Interviewer: The target is an ead/Ea22-like family protein from Cronobacter, possibly one domain of it: MSNTAKLRAVPRHSVDGYGRQDISYNDPEGEFVFYSDYEALKDALEAAHKRIAELEESHAQVIQARDFYKRANEAAMKSTAKLEASHEKLRDAMAAIHNTIRMDGLNAPLAAIMSRAKRAHEESAAVAGINLETGGE

The starting design is a 70-residue minibinder: DEELEELLEETDVLLQQFDELEERRKKNKKKGKGKGADEEIAKEQLELSSQGPESVERIVKVIKKKRKKQ

Where do they meet?

Designer: Two binder helices lie against a mostly helical site. The first covers the target's stretch from Glu84 to Arg102, mixing nonpolar packing with salt bridges. The second meets the target's Leu110, Met114 and His121 and the loop around Leu106. All structures and outcomes here are computed, with nothing measured in a laboratory.

Interviewer: The first step gives the binder glutamate in place of Asp1 and aspartate in place of Ser50. What happens?

Designer: Predicted binding is about the same, so neither stays. Position 1 has no steady partner either way. Asp50, on the second helix, gains a hydrogen bond to the target's His121 while the binder's Ser49 loses one, possibly an even trade.

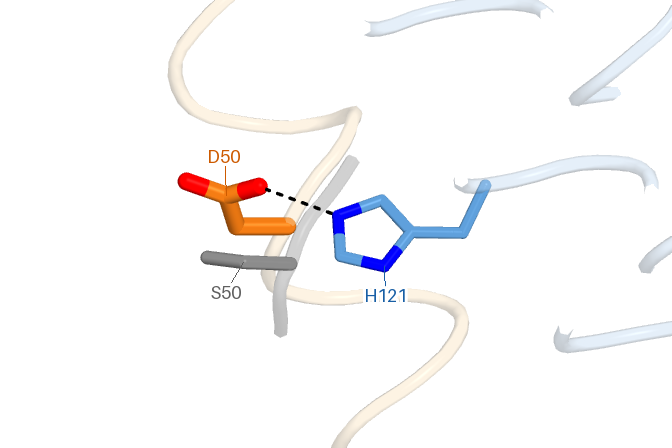
Aspartate in place of Ser50, with the old side chain gray, the new one orange and target His121 blue. In every panel, a dashed line is a polar contact in that particular model; the description keeps to bonds found in a majority of the models.

Interviewer: What about leucine in place of Glu57 and alanine in place of Val60?

Designer: The pair scores level with the start and is dropped. Both second-helix positions still touch the target's Met114, although the shorter alanine no longer reaches its Leu110.

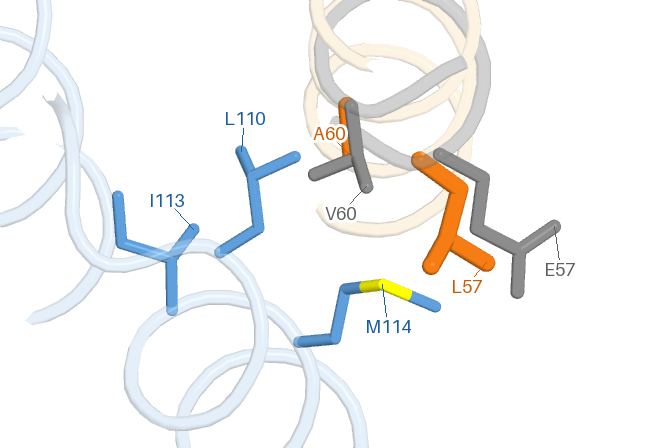
Leucine in place of Glu57 and alanine in place of Val60, with target Leu110, Ile113 and Met114.

Interviewer: And proline in place of Leu21, with aspartate in place of Glu39?

Designer: The computed effect is neutral, and the start stands. Leu21 only grazes the target's His87, and Pro21 has no steady contact, nor does either residue at 39. Proline usually strains a helix, but no penalty shows here.

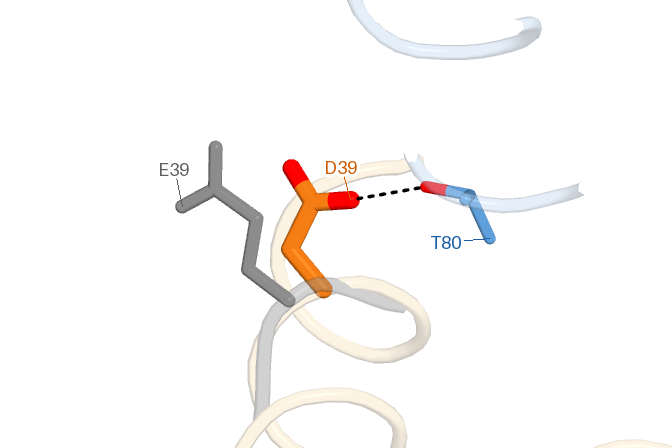
Aspartate in place of Glu39, with target Thr80 and the old binder overlaid on the new pose.

Interviewer: How about isoleucine in place of Asp1, histidine in place of Glu22 and valine in place of Gln45?

Designer: That set underperforms in silico and is discarded. The binder cannot be placed reliably, so its new contacts are unknown. Valine cannot make Gln45's side-chain hydrogen bond to the target's Ser86, but that need not be the cause, and no substitution can be singled out.

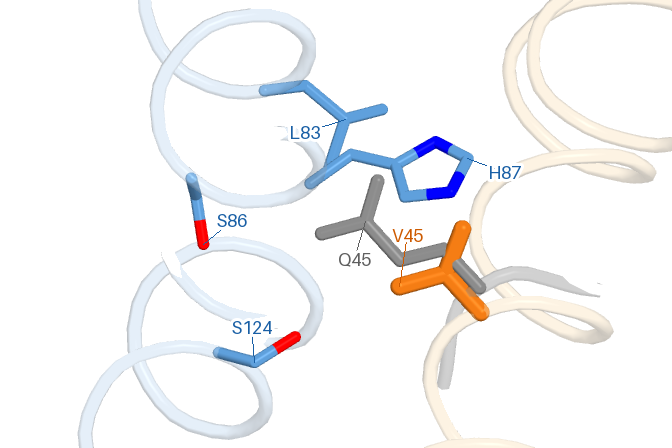
Valine in place of Gln45, with target Leu83, Ser86, His87 and Ser124.

Interviewer: What does methionine in place of Leu46 do?

Designer: Predicted binding hardly moves, so leucine stays. On the second helix, leucine brushes the target's Ala128, while the longer methionine rests against its Ile130 without evident benefit.

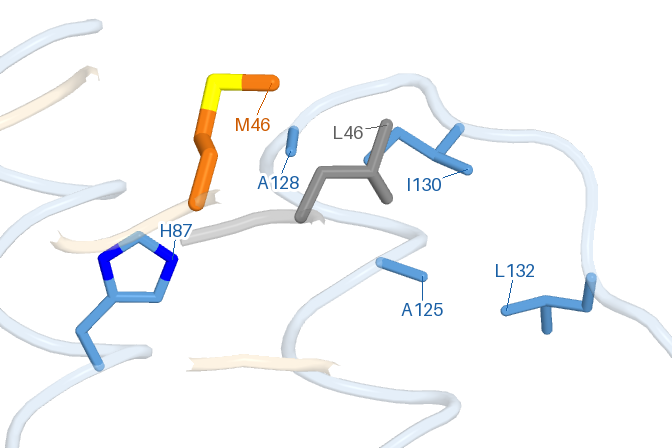
Methionine in place of Leu46, with target His87, Ala125, Ala128, Ile130 and Leu132.

Interviewer: And glutamate in place of Gln45?

Designer: It ties with the start in silico and is set aside. The similarly shaped glutamate stays against the target's His87 but loses the hydrogen bond to its Ser86, suggesting that bond is dispensable.

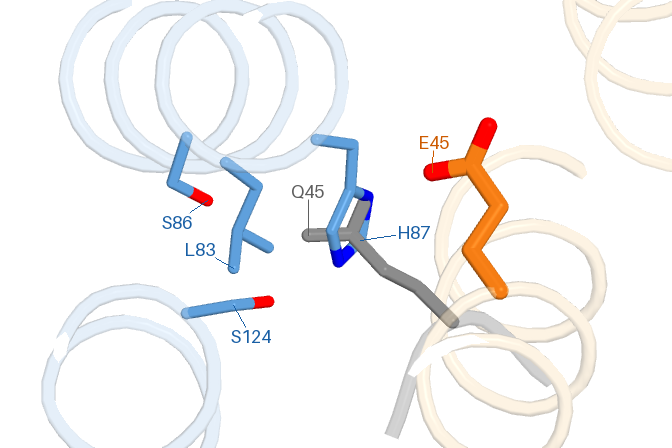
Glutamate in place of Gln45, with target Leu83, Ser86, His87 and Ser124.

Interviewer: What about glutamine in place of Glu57?

Designer: The modelled interface is no better or worse, so glutamate remains. Like glutamate and leucine, glutamine lies against the target's Met114, a contact that seems not to need a charge.

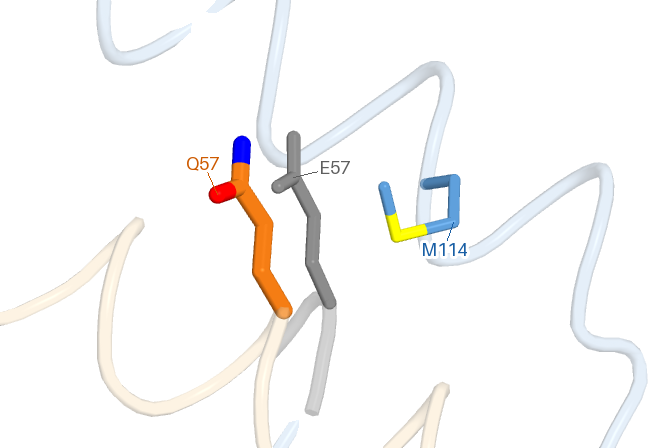
Glutamine in place of Glu57, with target Met114.

Interviewer: And glutamate in place of Lys35?

Designer: The charge reversal is computed to be neutral and is not kept. Lys35, early in the second helix, only skims the target's Ala76, and glutamate finds no lasting partner.

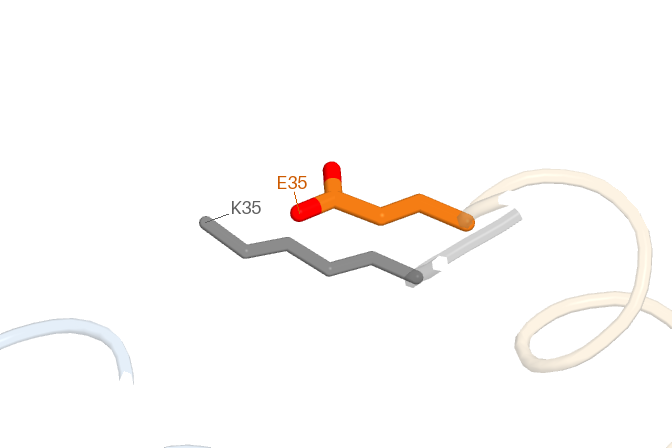
Glutamate in place of Lys35, with the old binder overlaid on the new pose and no target residue close enough to draw.

Interviewer: How does alanine in place of Val56 fare?

Designer: It scores alongside the start, which remains the best design so far. Valine sits against the target's Ile97 and Ala117, whereas alanine makes only glancing contacts. The binder's Leu4 meanwhile reaches the target's Ile101, which may compensate.

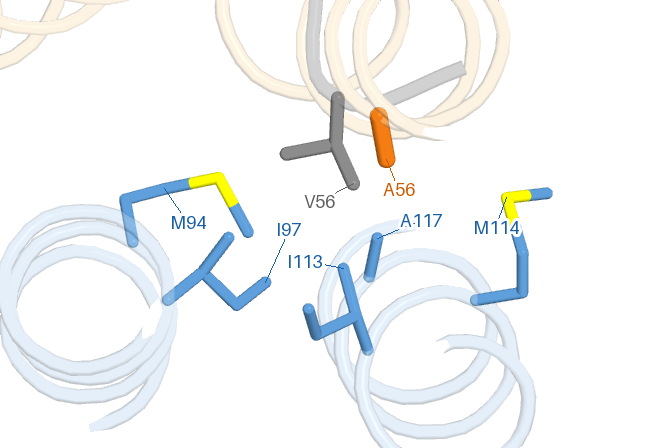
Alanine in place of Val56, with target Met94, Ile97, Ile113, Met114 and Ala117.

Interviewer: And asparagine in place of Lys29?

Designer: Expected binding is much the same, so lysine stays. From this first-helix position, either side chain only just reaches the target's Glu84.

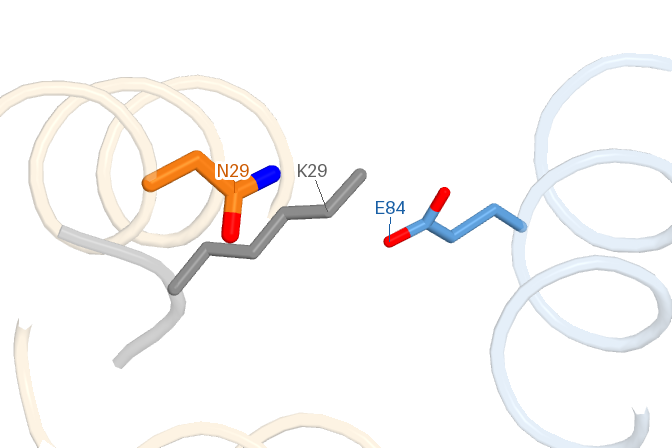
Asparagine in place of Lys29, with target Glu84.

Interviewer: What about histidine in place of Val62?

Designer: It is predicted to boost binding and gives the best design so far. Neither side chain at this second-helix position steadily touches the target, so the contacts do not explain the gain.

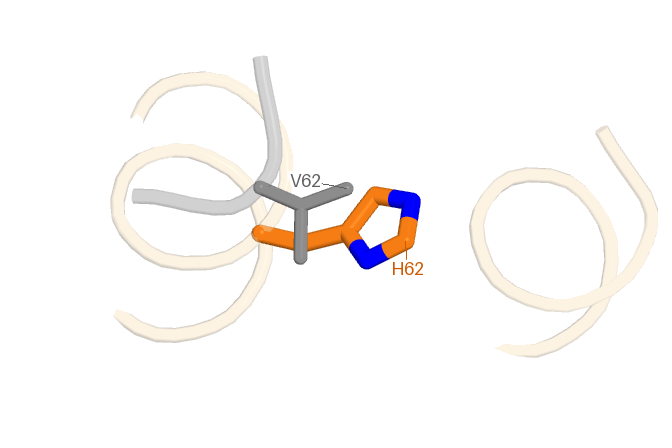
Histidine in place of Val62, with no target residue close enough to draw.

Interviewer: What comes of isoleucine in place of Thr11 and arginine in place of Lys43?

Designer: The modelled interface improves, and both are carried forward with His62. On the first helix, Ile11 keeps threonine's contact with the target's His98 and adds its Met94, plausibly because a nonpolar side chain suits methionine. Arg43 brushes the target's Leu132, where lysine has no steady contact. The credit cannot be divided between them.

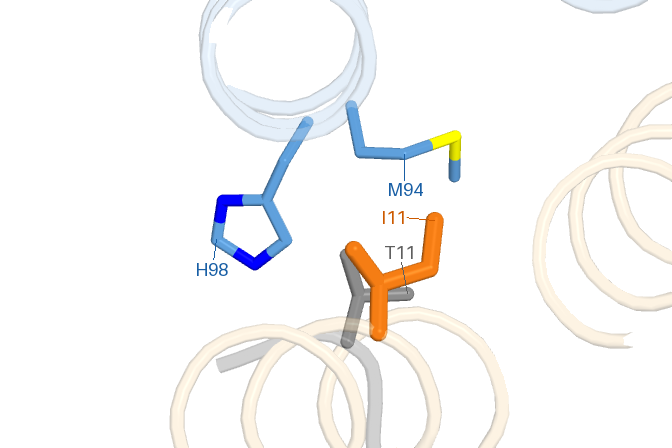
Isoleucine in place of Thr11, with target Met94 and His98.

Interviewer: And tryptophan in place of Ile11, glutamate in place of Lys29 and threonine in place of Glu57?

Designer: This step scores far below the best design so far and is rejected. No dependable bound arrangement emerges. Tryptophan might crowd the target's Met94 and His98, glutamate might repel its Glu84, and threonine might weaken the helix facing its Met114, but none is tested alone.

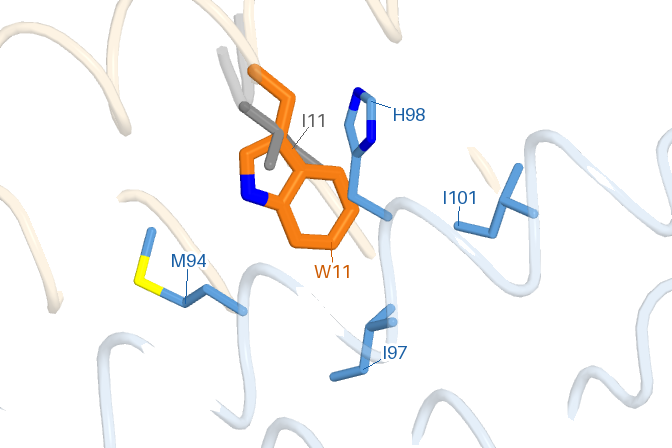
Tryptophan in place of Ile11, with target Met94, Ile97, His98 and Ile101.

Interviewer: What does methionine in place of Gly52 do?

Designer: It is computed to be favorable and is kept. Glycine scarcely reaches the target's Met94, while methionine settles against that residue and the target's Ala117 and Ala120. A side chain here probably fills a gap, and replacing flexible glycine may also steady the second helix.

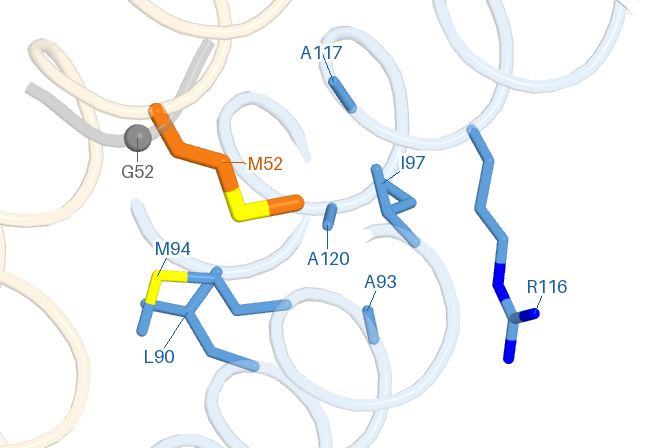
Methionine in place of Gly52, with target Leu90, Ala93, Met94, Ile97, Arg116, Ala117 and Ala120.

Interviewer: How about glutamine in place of Asp12, glutamate in place of Asp38 and serine in place of Met52?

Designer: They score level with the best design so far, which stays. Position 12 keeps its hydrogen bond to the target's His98, and position 38 still grazes its Thr80. Serine loses both target alanines but holds Met94, so reaching that target residue may matter more than bulk.

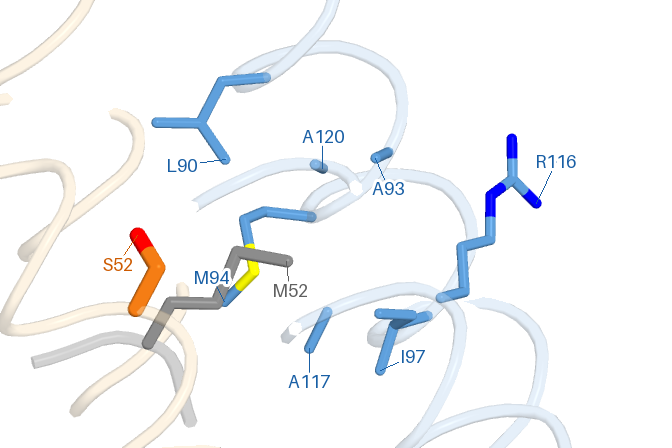
Serine in place of Met52, with target Leu90, Ala93, Met94, Ile97, Arg116, Ala117 and Ala120.

Interviewer: And valine in place of Leu8, with glutamine in place of Val60?

Designer: The modelled interface deteriorates sharply, and both are dropped. The shorter Val8 keeps the target's His98 and Arg102 but loses its Ile101. Gln60 loses the target's Ile113 and brings a polar group beside its Leu110. Poorer nonpolar packing is a likely cause, though either substitution or both could be responsible.

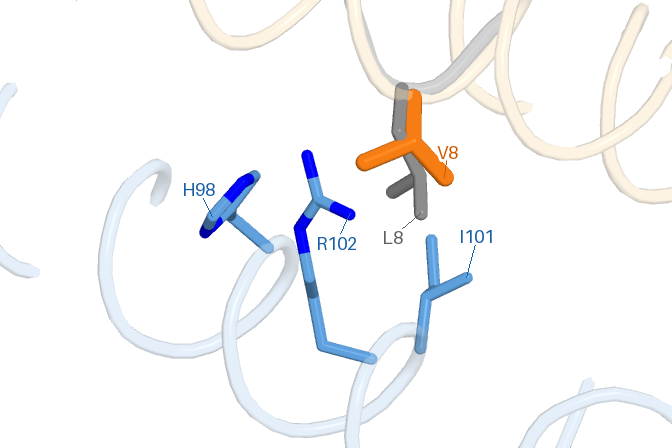
Valine in place of Leu8, with target His98, Ile101 and Arg102.

Interviewer: What about glutamine in place of Asp12 alone?

Designer: Predicted binding holds steady, so aspartate remains. Both residues lie against the target's His98 and hydrogen-bond to it, suggesting that a neutral polar partner is enough.

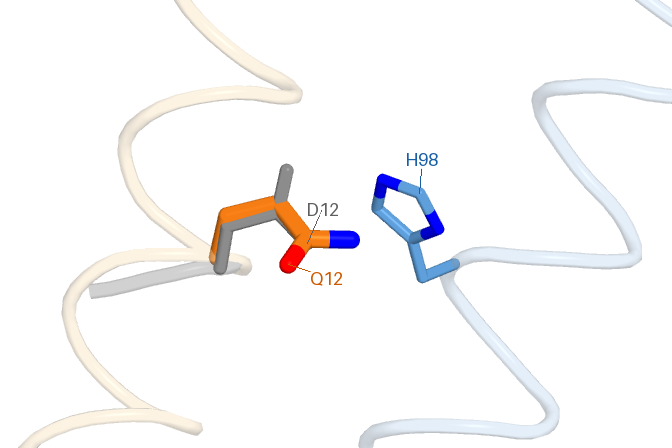
Glutamine in place of Asp12, with target His98.

Interviewer: And leucine in place of Phe18, phenylalanine in place of Pro53 and alanine in place of Ser55?

Designer: Together they outperform the best design so far in silico and are adopted. Leu18 keeps packing against the target's His87 and Leu90, trades its Met94 for Arg91, and loses a backbone hydrogen bond to His87. Phe53 adds the target's Met114 and Ala117 to the Lys118 and His121 that proline touches. Position 55 still has no steady contact. The broad ring and a more regular second helix may both help, but no substitution is isolated.

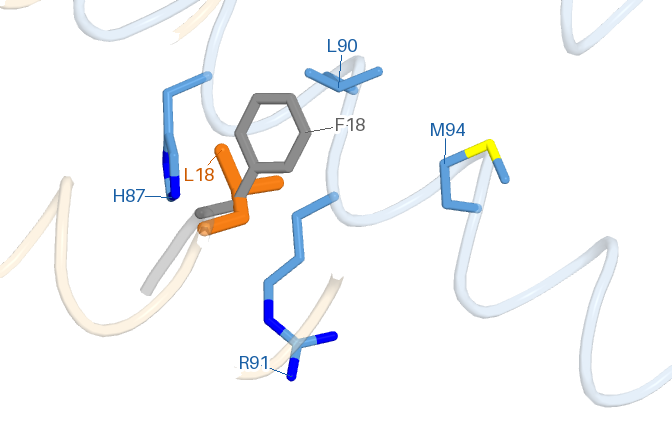
Leucine in place of Phe18, with target His87, Leu90, Arg91 and Met94.

Interviewer: Which design is best overall?

Designer: The one that step produces: DEELEELLEEIDVLLQQLDELEERRKKNKKKGKGKGADEEIAREQLELSSQMFEAVERIVKHIKKKRKKQ

It carries Ile11, Leu18, Arg43, Met52, Phe53, Ala55 and His62. It scores far above the start, and its interface is predicted with confidence.

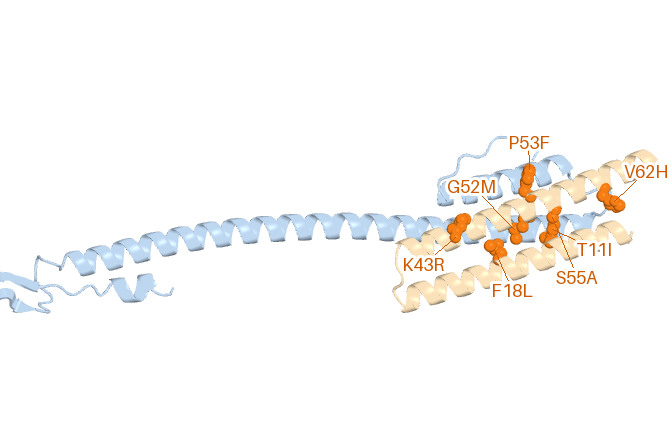
The whole final complex, with the target pale blue, the binder pale orange and side chains that differ from the start as orange spheres.

Interviewer: So what does this target want from a binder?

Designer: The predictions favor a continuous nonpolar face across both helices. On the first, the binder's Leu8, Ile11, Leu15 and Leu18 supply medium-sized aliphatic side chains along the target's His87 to Ile101. On the second, the binder's Met52 and Val56 meet the target's Met94, aromatic Phe53 spans its Met114 to His121, and Val60 and Ile63 cover its Leu110.

Polar contacts border that face. Binder position 12 takes aspartate or glutamine to hydrogen-bond with the target's His98. The binder's Asp19 pairs with the target's Arg91, and its Arg67 bonds to the target's loop backbone, though neither is varied. The gain from His62 remains unexplained.

The predictions disfavor the combinations that put tryptophan at 11, valine at 45, or a shorter residue at 8 together with a polar one at 60, although each warning comes from several substitutions at once. Swapping charges at the rim brings little. What they favor is broader nonpolar contact around the target's Met94 and Ala117, with the packing at its Ile101 and Leu110 preserved.